Student: The target is an ABM domain-containing protein from Sphaeroforma arctica JP610: MSSKQLITILPYYKVKNNGADDMRKVMNDGVEIVHANEPGCLFFSFIVNGNEVFVREGYASADAVKKHMVNCGALAVKFLESADLVKCEMHGPKKELDQLGETLQVFNPAYWYEEGLVHLQ

The starting nanobody, numbered sequentially along its chain, is: QVQLVESGGGSVQAGGSLRLSCAASGRTDSIELMAWFRQAPGKERENVAVITVEDDHTYYAESVKGRFTISRDNAKNTVYLQMNSLKPEDTAVYYCAALGDDPDDSGDPVDIDYWGQGTQVTVSS

Structure prediction before any mutation:
Amino acid sequence: MSSKQLITILPYYKVKNNGADDMRKVMNDGVEIVHANEPGCLFFSFIVNGNEVFVREGYASADAVKKHMVNCGALAVKFLESADLVKCEMHGPKKELDQLGETLQVFNPAYWYEEGLVHLQ
Amino acid sequence: QVQLVESGGGSVQAGGSLRLSCAASGRTDSIELMAWFRQAPGKERENVAVITVEDDHTYYAESVKGRFTISRDNAKNTVYLQMNSLKPEDTAVYYCAALGDDPDDSGDPVDIDYWGQGTQVTVSS
């Protein structure tokens, strides 16, 4: 059977006063980059509740995460002008997460490792 | 392959200033971000400041806002950290870091983060 895998990254932000227009610009720019350049990104959306937002993003591999960091790292830094990073979580198989090294250390991520079998459709 | 070399560390009394430099060499045209991190004894390494190479957007940790300034000289591939109003809690080894594309034959990135060896900053009361 095909062995599918998923890495998810969940950065949580609180948008600063007067940051909503900048957030929307960053959101649109990010989605366009991912659509055009990142076939290994399985989903990527900004999920909003008032001034709280998180990005729900999934990747097929550590290499897909690395490509995303190169494509969108500068955009993520730009977003920090308009939002405070509250926390960042990374989830996935240990073998994939271990390949990332210190790639996401700017976001101080908490790592959550998958245990056992998973169901991915 | 990118090499980063820090300089400018040293000892200073509280309230003083230091300016750190980080010179990048090798494949510097692929660098997207440059940053400073620091590690105090017994603590985890933490981000201090970040700058985007294309358009100089910056980010600072709360503990250094208003006291530290990151900047760069594009012609020299050099990033600086101006540290003013230094406090004893700023004592740490300071590391320069860069993020950039280094793809393999498939076009996928392989190594994307690069680190210098560090420079010691000591702030005495």
């Amino acid at each position: 059977m095909s062995s599918k895998q998923l890495i998810t990254i969940l950065p949580y932000y609180k948008v600063k006063n007067n940051g909503a227009d900048d957030m929307r610009k960053v959101m649109n720019d990010g989605v366009e980059i991912v659509h055009a350049n990142e076939p290994g990104c399985l989903f990527f959306s900004f999920i909003v509740n008032g001034n709280e937002v998180f990005v729900r993003e999934g990747y097929a591999s550590a290499d897909a995460v690395k490509k995303h960091m190169v494509n969108c790292g500068a955009l993520a830094v730009k977003f920090l002008e308009s939002a405070d990073l509250v926390k960042c979580e990374m989830h996935g198989p240990k073998k994939e997460l271990d390949q990332l090294g210190e790639t996401l250390q700017v976001f101080n991520p908490a790592y959550w490792y998958e245990e056992g079998l998973v169901h991915l459709q | 392959q990118v090499q980063l070399v820090e300089s400018g560390g040293g000892s200073v009394q509280a309230g003083g200033s230091l300016r750190l430099s980080c010179a990048a060499s090798g494949r510097t045209d692929s660098i997207e971000l440059m940053a400073w991190f620091r590690q105090a004894p017994g603590k985890e390494r933490e981000n201090v400041a970040v700058i985007t190479v294309e358009d100089d957007h910056t980010y600072y940790a709360e503990s250094v806002k208003g006291r530290f300034t990151i900047s760069r000289d594009n012609a020299k591939n050099t990033v600086y950290l101006q540290m003013n109003s230094l406090k004893p809690e700023d004592t740490a080894v300071y590391y320069c870091a860069a993020l950039g594309d280094d793809p393999d034959d498939s076009g996928d990135p392989v190594d994307i983060d690069y680190w210098g060896q560090g420079t010691q900053v000591t702030v005495s009361s």

Tutor: Every structure here is computed, and every effect comes from comparing predicted interfaces rather than from measurement.

Student: Is the nanobody mutant with p.Leu33Val and p.Tyr59Met predicted to bind more strongly than the starting baseline, or more weakly?

Tutor: Much more weakly, with no reliable pose. In the baseline, CDR1's Leu33 rests against the target's helical Gly73, Ala74 and Val77, and CDR2's Tyr59 against target Leu80. Smaller side chains may cover this nonpolar surface poorly.

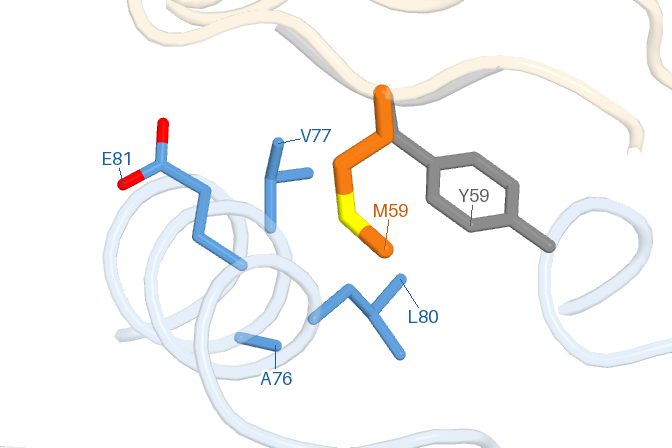
The p.Tyr59Met replacement, overlaid on the baseline pose near target Val77 and Leu80, with the old side chain gray, the new orange and target residues blue. Each close-up shows one of several predicted models, with close polar atoms joined by dashes; the text goes by what most predictions agree on, which may be fewer bonds.

Student: Do p.Thr52Tyr and p.His57Lys in CDR2 affect predicted binding?

Tutor: They seem to: it weakens sharply, and the placement becomes uncertain. Thr52 fits against target Ala74 and Val77, where tyrosine may be too bulky. His57 hydrogen-bonds to target Glu81 but also touches target Lys78, which could repel lysine.

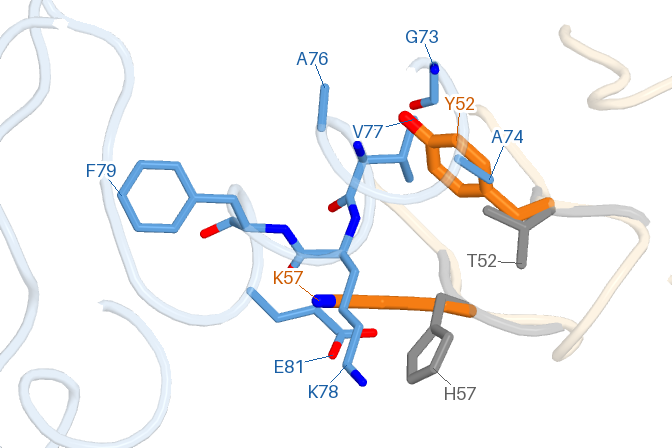
The p.Thr52Tyr and p.His57Lys replacements, overlaid on the baseline pose near target Ala74, Val77, Lys78 and Glu81.

Student: Are p.Leu99Val and p.Asp113Ser in CDR3 predicted to strengthen or weaken binding?

Tutor: To weaken it greatly, leaving no dependable pose. Serine removes a negative charge near target Glu102, which sounds helpful, but Asp113 also contacts target Thr103. Valine may fall short of target Met69, which Leu99 reaches.

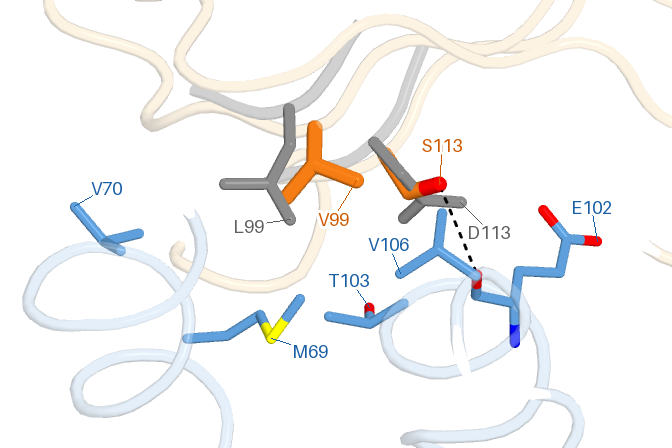
The p.Asp113Ser and p.Leu99Val replacements near target Met69, Glu102 and Thr103.

Student: Briefly: p.Leu33Arg with p.Gly100Phe, and predicted binding?

Tutor: Severely impaired, with no settled pose. Arginine brings charge to Leu33's nonpolar patch, while phenylalanine adds a ring where CDR3's Gly100 only grazes target Val70. Either could disrupt the fit.

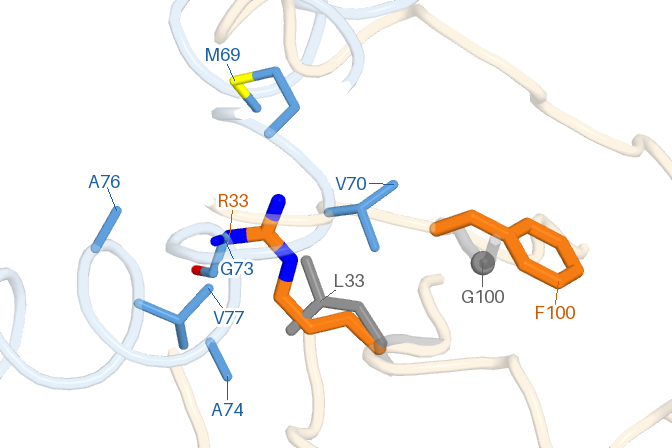
The p.Leu33Arg and p.Gly100Phe replacements, overlaid on the baseline pose near target Val70, Gly73, Ala74 and Val77.

Student: True or false: p.Tyr59Asp with p.Asp101Ser changes predicted binding very little.

Tutor: False; it deteriorates badly, and no trustworthy pose emerges. Aspartate is probably a poor substitute for a ring against target Leu80, and serine may lose the contact that CDR3's Asp101 makes with target Val70.

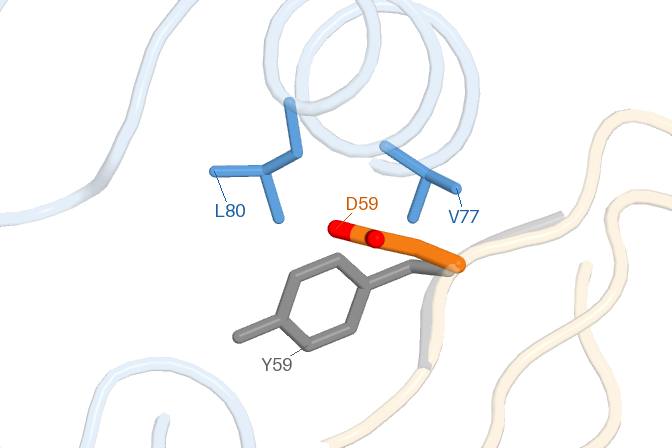
The p.Tyr59Asp replacement, overlaid on the baseline pose near target Val77 and Leu80.

Student: Is the mutant with p.Thr58Asp and p.Asp113Pro a poorer predicted binder than the baseline?

Tutor: Yes, far poorer. CDR2's Thr58 brushes target Glu81, whereas Asp58 finds no stable partner. Pro113 contacts target Glu102 instead of Thr103, and the backbone hydrogen bond between binder Val110 and target Lys66 disappears. Proline may distort CDR3, and a new salt bridge from binder Asp55 to target Lys78 evidently doesn't compensate.

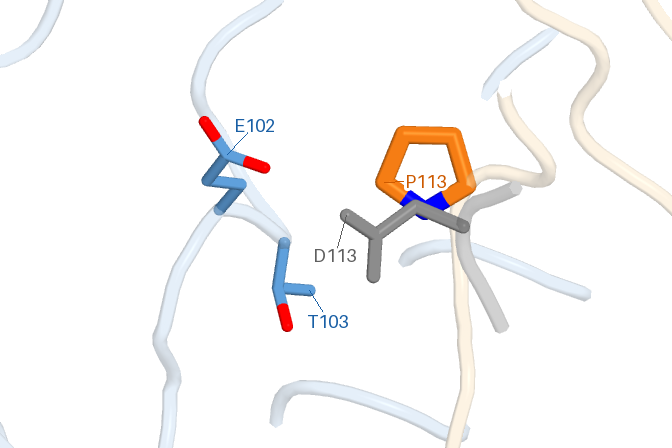
The p.Asp113Pro replacement near target Glu102 and Thr103.

Student: Do p.Thr52Ser and p.Leu99Trp make a stronger or weaker predicted binder?

Tutor: A much weaker one. Trp99 keeps target Met69, adds Thr103 and Val106, and hydrogen-bonds to Thr103's backbone. Ser52, lacking threonine's methyl group, keeps target Ala74 but loses Val77. That loss may matter, though the contacts alone don't explain so large a drop.

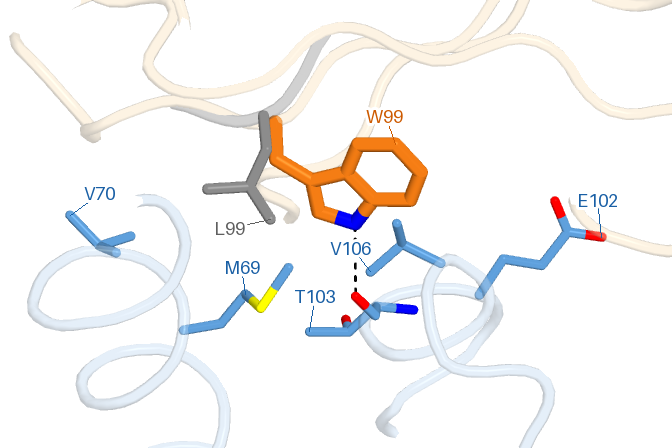
The p.Leu99Trp replacement near target Met69, Thr103 and Val106.

Student: Do p.Thr52Ile and p.Leu99His affect predicted binding?

Tutor: They appear to weaken it greatly, with no convincing pose. Isoleucine loses Thr52's hydroxyl and adds bulk beside target Ala74 and Val77, while histidine is more polar than leucine against target Met69. Either could be responsible.

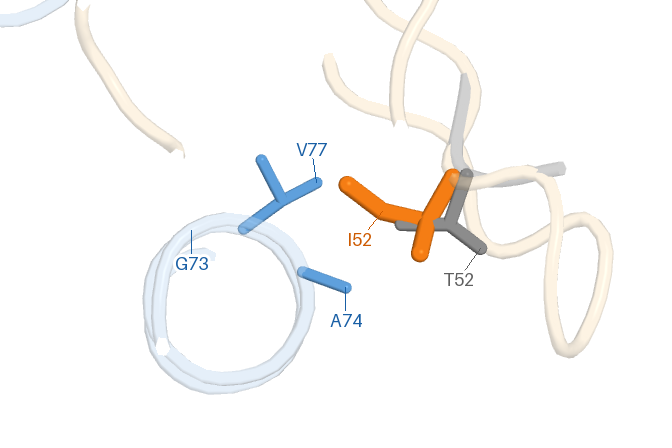
The p.Thr52Ile replacement, overlaid on the baseline pose near target Gly73, Ala74 and Val77.

Student: Are p.Glu32Phe and p.Asp55Glu predicted to strengthen or weaken binding?

Tutor: To strengthen it, so both enter the baseline. CDR1's Glu32 only skims target Val70, whereas Phe32 lies against both Met69 and Val70, although binder Leu33 loses target Gly73 and Ala74. In CDR2, Asp55 has no consistent partner and Glu55 just reaches target Lys78. Covering nonpolar surface with a ring is a plausible explanation, but neither replacement appears alone.

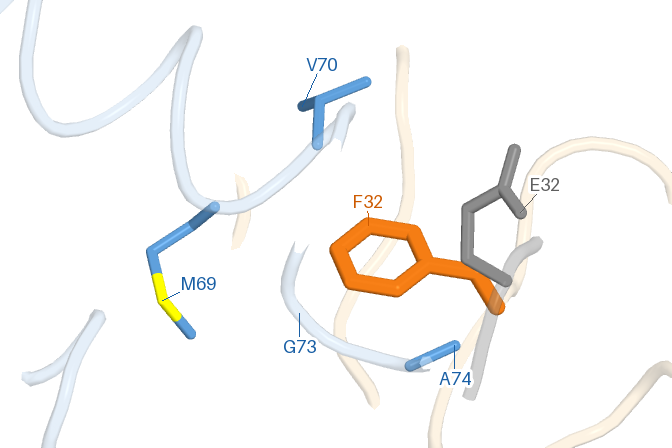
The p.Glu32Phe replacement near target Met69 and Val70.

Student: Briefly: p.Leu33Arg with p.Asp111Asn, and predicted binding?

Tutor: Heavily impaired, and the pose is unreliable. Arginine again puts charge beside target Val77, and neutral asparagine cannot keep the salt bridge from CDR3's Asp111 to target Lys66.

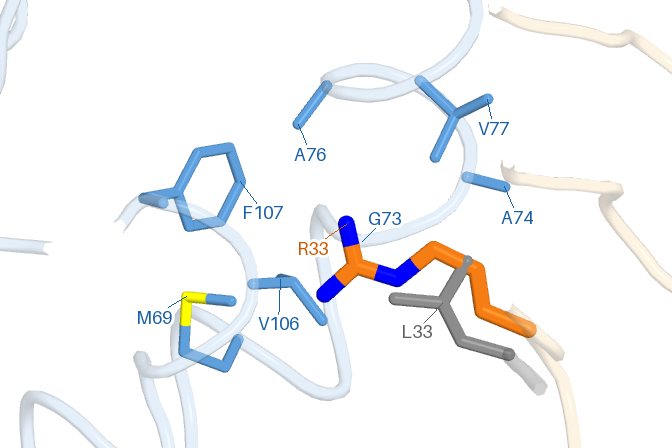
The p.Leu33Arg replacement near target Gly73, Ala74 and Val77.

Student: True or false: p.Phe32Gln with p.Thr58Leu changes predicted binding very little.

Tutor: False; it deteriorates steeply. Gln32 gives up the ring's packing and merely brushes target Val70 and Ala74, while binder Leu33 loses target Val77. Leu58 skims target Val77 and Glu81 just as threonine does, so suspicion falls mainly on position 32.

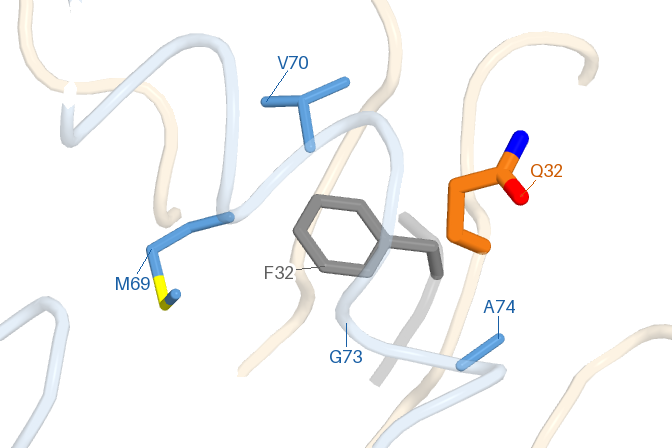
The p.Phe32Gln replacement near target Met69, Val70 and Ala74.

Student: Is the mutant with p.Thr52Phe and p.His57Tyr a poorer predicted binder?

Tutor: Yes, considerably poorer, with no clear placement. Phenylalanine may crowd target Ala74 and Val77, and tyrosine may not reproduce His57's hydrogen bond to target Glu81.

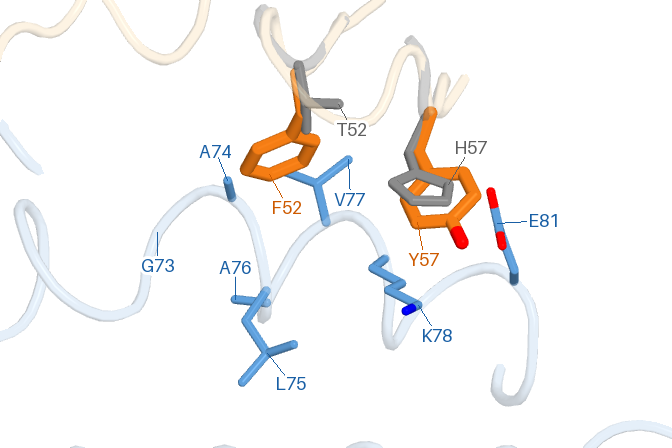
The p.His57Tyr and p.Thr52Phe replacements, overlaid on the baseline pose near target Ala74, Val77, Lys78 and Glu81.

Student: Do p.Leu99Trp and p.Asp111Gln make a stronger or weaker predicted binder?

Tutor: A stronger one, and both join the baseline. Leu99 only grazes target Met69 and Thr103, whereas Trp99 contacts Met69, Glu102 and Val106 and hydrogen-bonds to Thr103's backbone. Gln111 trades the salt bridge for packing against target Lys66, Met69, Val70 and Thr103, plus a hydrogen bond to Thr103. Binder Ile112 loses target Val70 and Thr103, so CDR3 seems to rearrange. Trp99's earlier poor showing may therefore reflect Ser52 or its different neighbors.

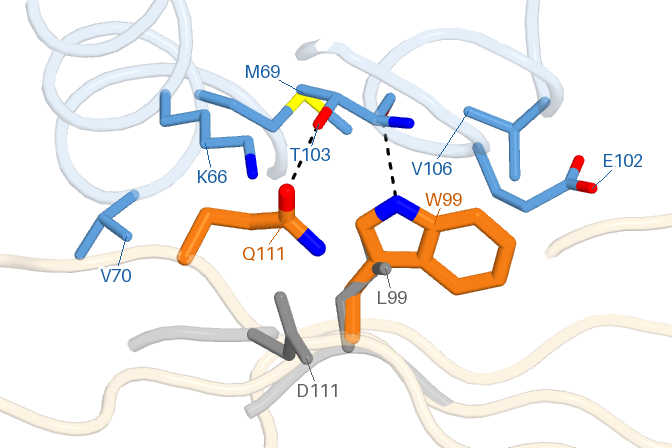
The p.Asp111Gln and p.Leu99Trp replacements near target Lys66, Met69, Thr103 and Val106, with the old binder overlaid on the new pose.

Student: Do p.Phe32Trp and p.Asp101Asn affect predicted binding?

Tutor: They seem to: it weakens greatly. Asn101 keeps aspartate's contact with target Val70, but Trp32 leaves Val70 for Gly73 and Ala74 while keeping Met69. Binder Leu33, Val50 and Trp99 lose target Ala74, Val77 and Met69, respectively. Despite new hydrogen bonds to the target backbone, the larger ring may unsettle its neighbors, or the lost charge may matter.

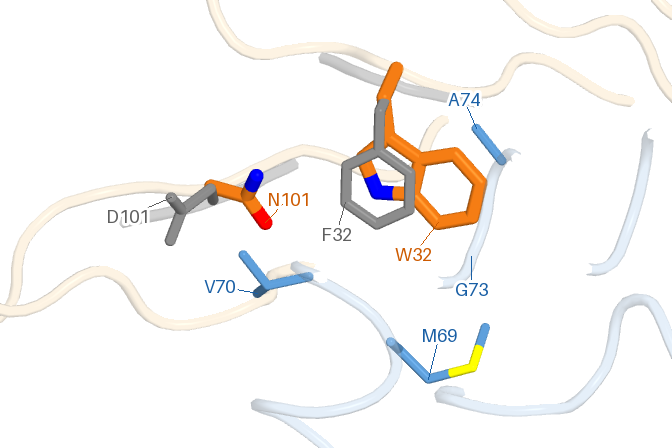
The p.Phe32Trp and p.Asp101Asn replacements near target Met69, Val70, Gly73 and Ala74.

Student: Are p.Leu33Gly and p.Trp99Lys predicted to strengthen or weaken binding?

Tutor: To weaken it drastically, leaving the pose unresolved. Glycine removes the side chain covering target Ala74 and Val77, and lysine substitutes a flexible, charged chain for the ring against target Met69 and Val106.

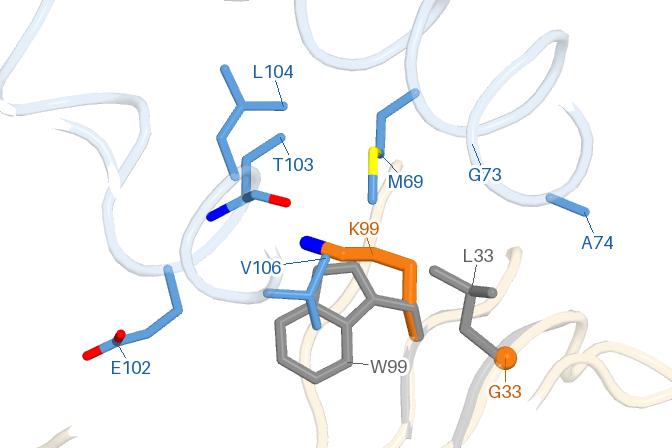
The p.Trp99Lys and p.Leu33Gly replacements, overlaid on the baseline pose near target Met69, Ala74, Thr103 and Val106.

Student: Briefly: p.Phe32Glu with p.Pro109Glu, and predicted binding?

Tutor: Impaired. Glu32 only skims target Val70 and Ala74. CDR3's Pro109 sits against target Lys67 and Val70, whereas Glu109 just brushes Asp63, Lys66 and Gln99. Binder Asp108 also loses its salt bridge to target Lys67. Both glutamates seem to sacrifice nonpolar packing.

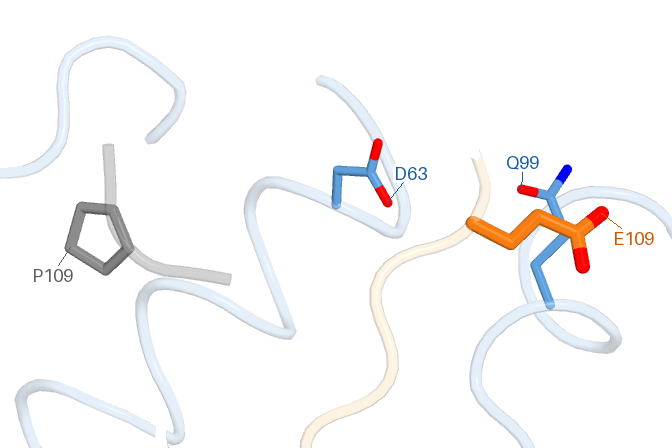
The p.Pro109Glu replacement near target Asp63 and Gln99, with the old binder overlaid on the new pose.

Student: Which design is best overall?

Tutor: The one carrying p.Glu32Phe, p.Asp55Glu, p.Leu99Trp and p.Asp111Gln, predicted to bind far better than the start through a confidently modelled interface: QVQLVESGGGSVQAGGSLRLSCAASGRTDSIFLMAWFRQAPGKERENVAVITVEEDHTYYAESVKGRFTISRDNAKNTVYLQMNSLKPEDTAVYYCAAWGDDPDDSGDPVQIDYWGQGTQVTVSS

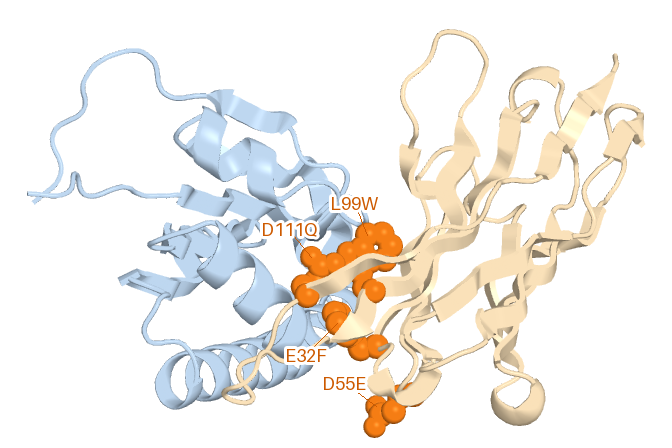
The final complex, with the target pale blue, the binder pale orange and side chains differing from the start as orange spheres.

Student: What does this target want from a binder?

Tutor: The predictions favor well-fitted, largely nonpolar cover for its helical surface: Phe32 against target Met69 and Val70, Pro109 against Lys67 and Val70, Leu33 and compact Thr52 against Ala74 and Val77, and Tyr59 against Leu80 and Leu85. They also favor Trp99 and Gln111, which combine packing with hydrogen bonds to target Thr103.

Polar pairs complete the interface: binder His57 with target Glu81, and salt bridges from binder Arg45, Lys65 and Asp108 to target Glu102, Asp84 and Lys67, respectively.

The predictions discourage charge or shrinkage at binder position 33, polar or oversized side chains at 32, and replacing Thr52, His57 or Tyr59. Since every mutant changes two positions, each single-residue preference remains an inference.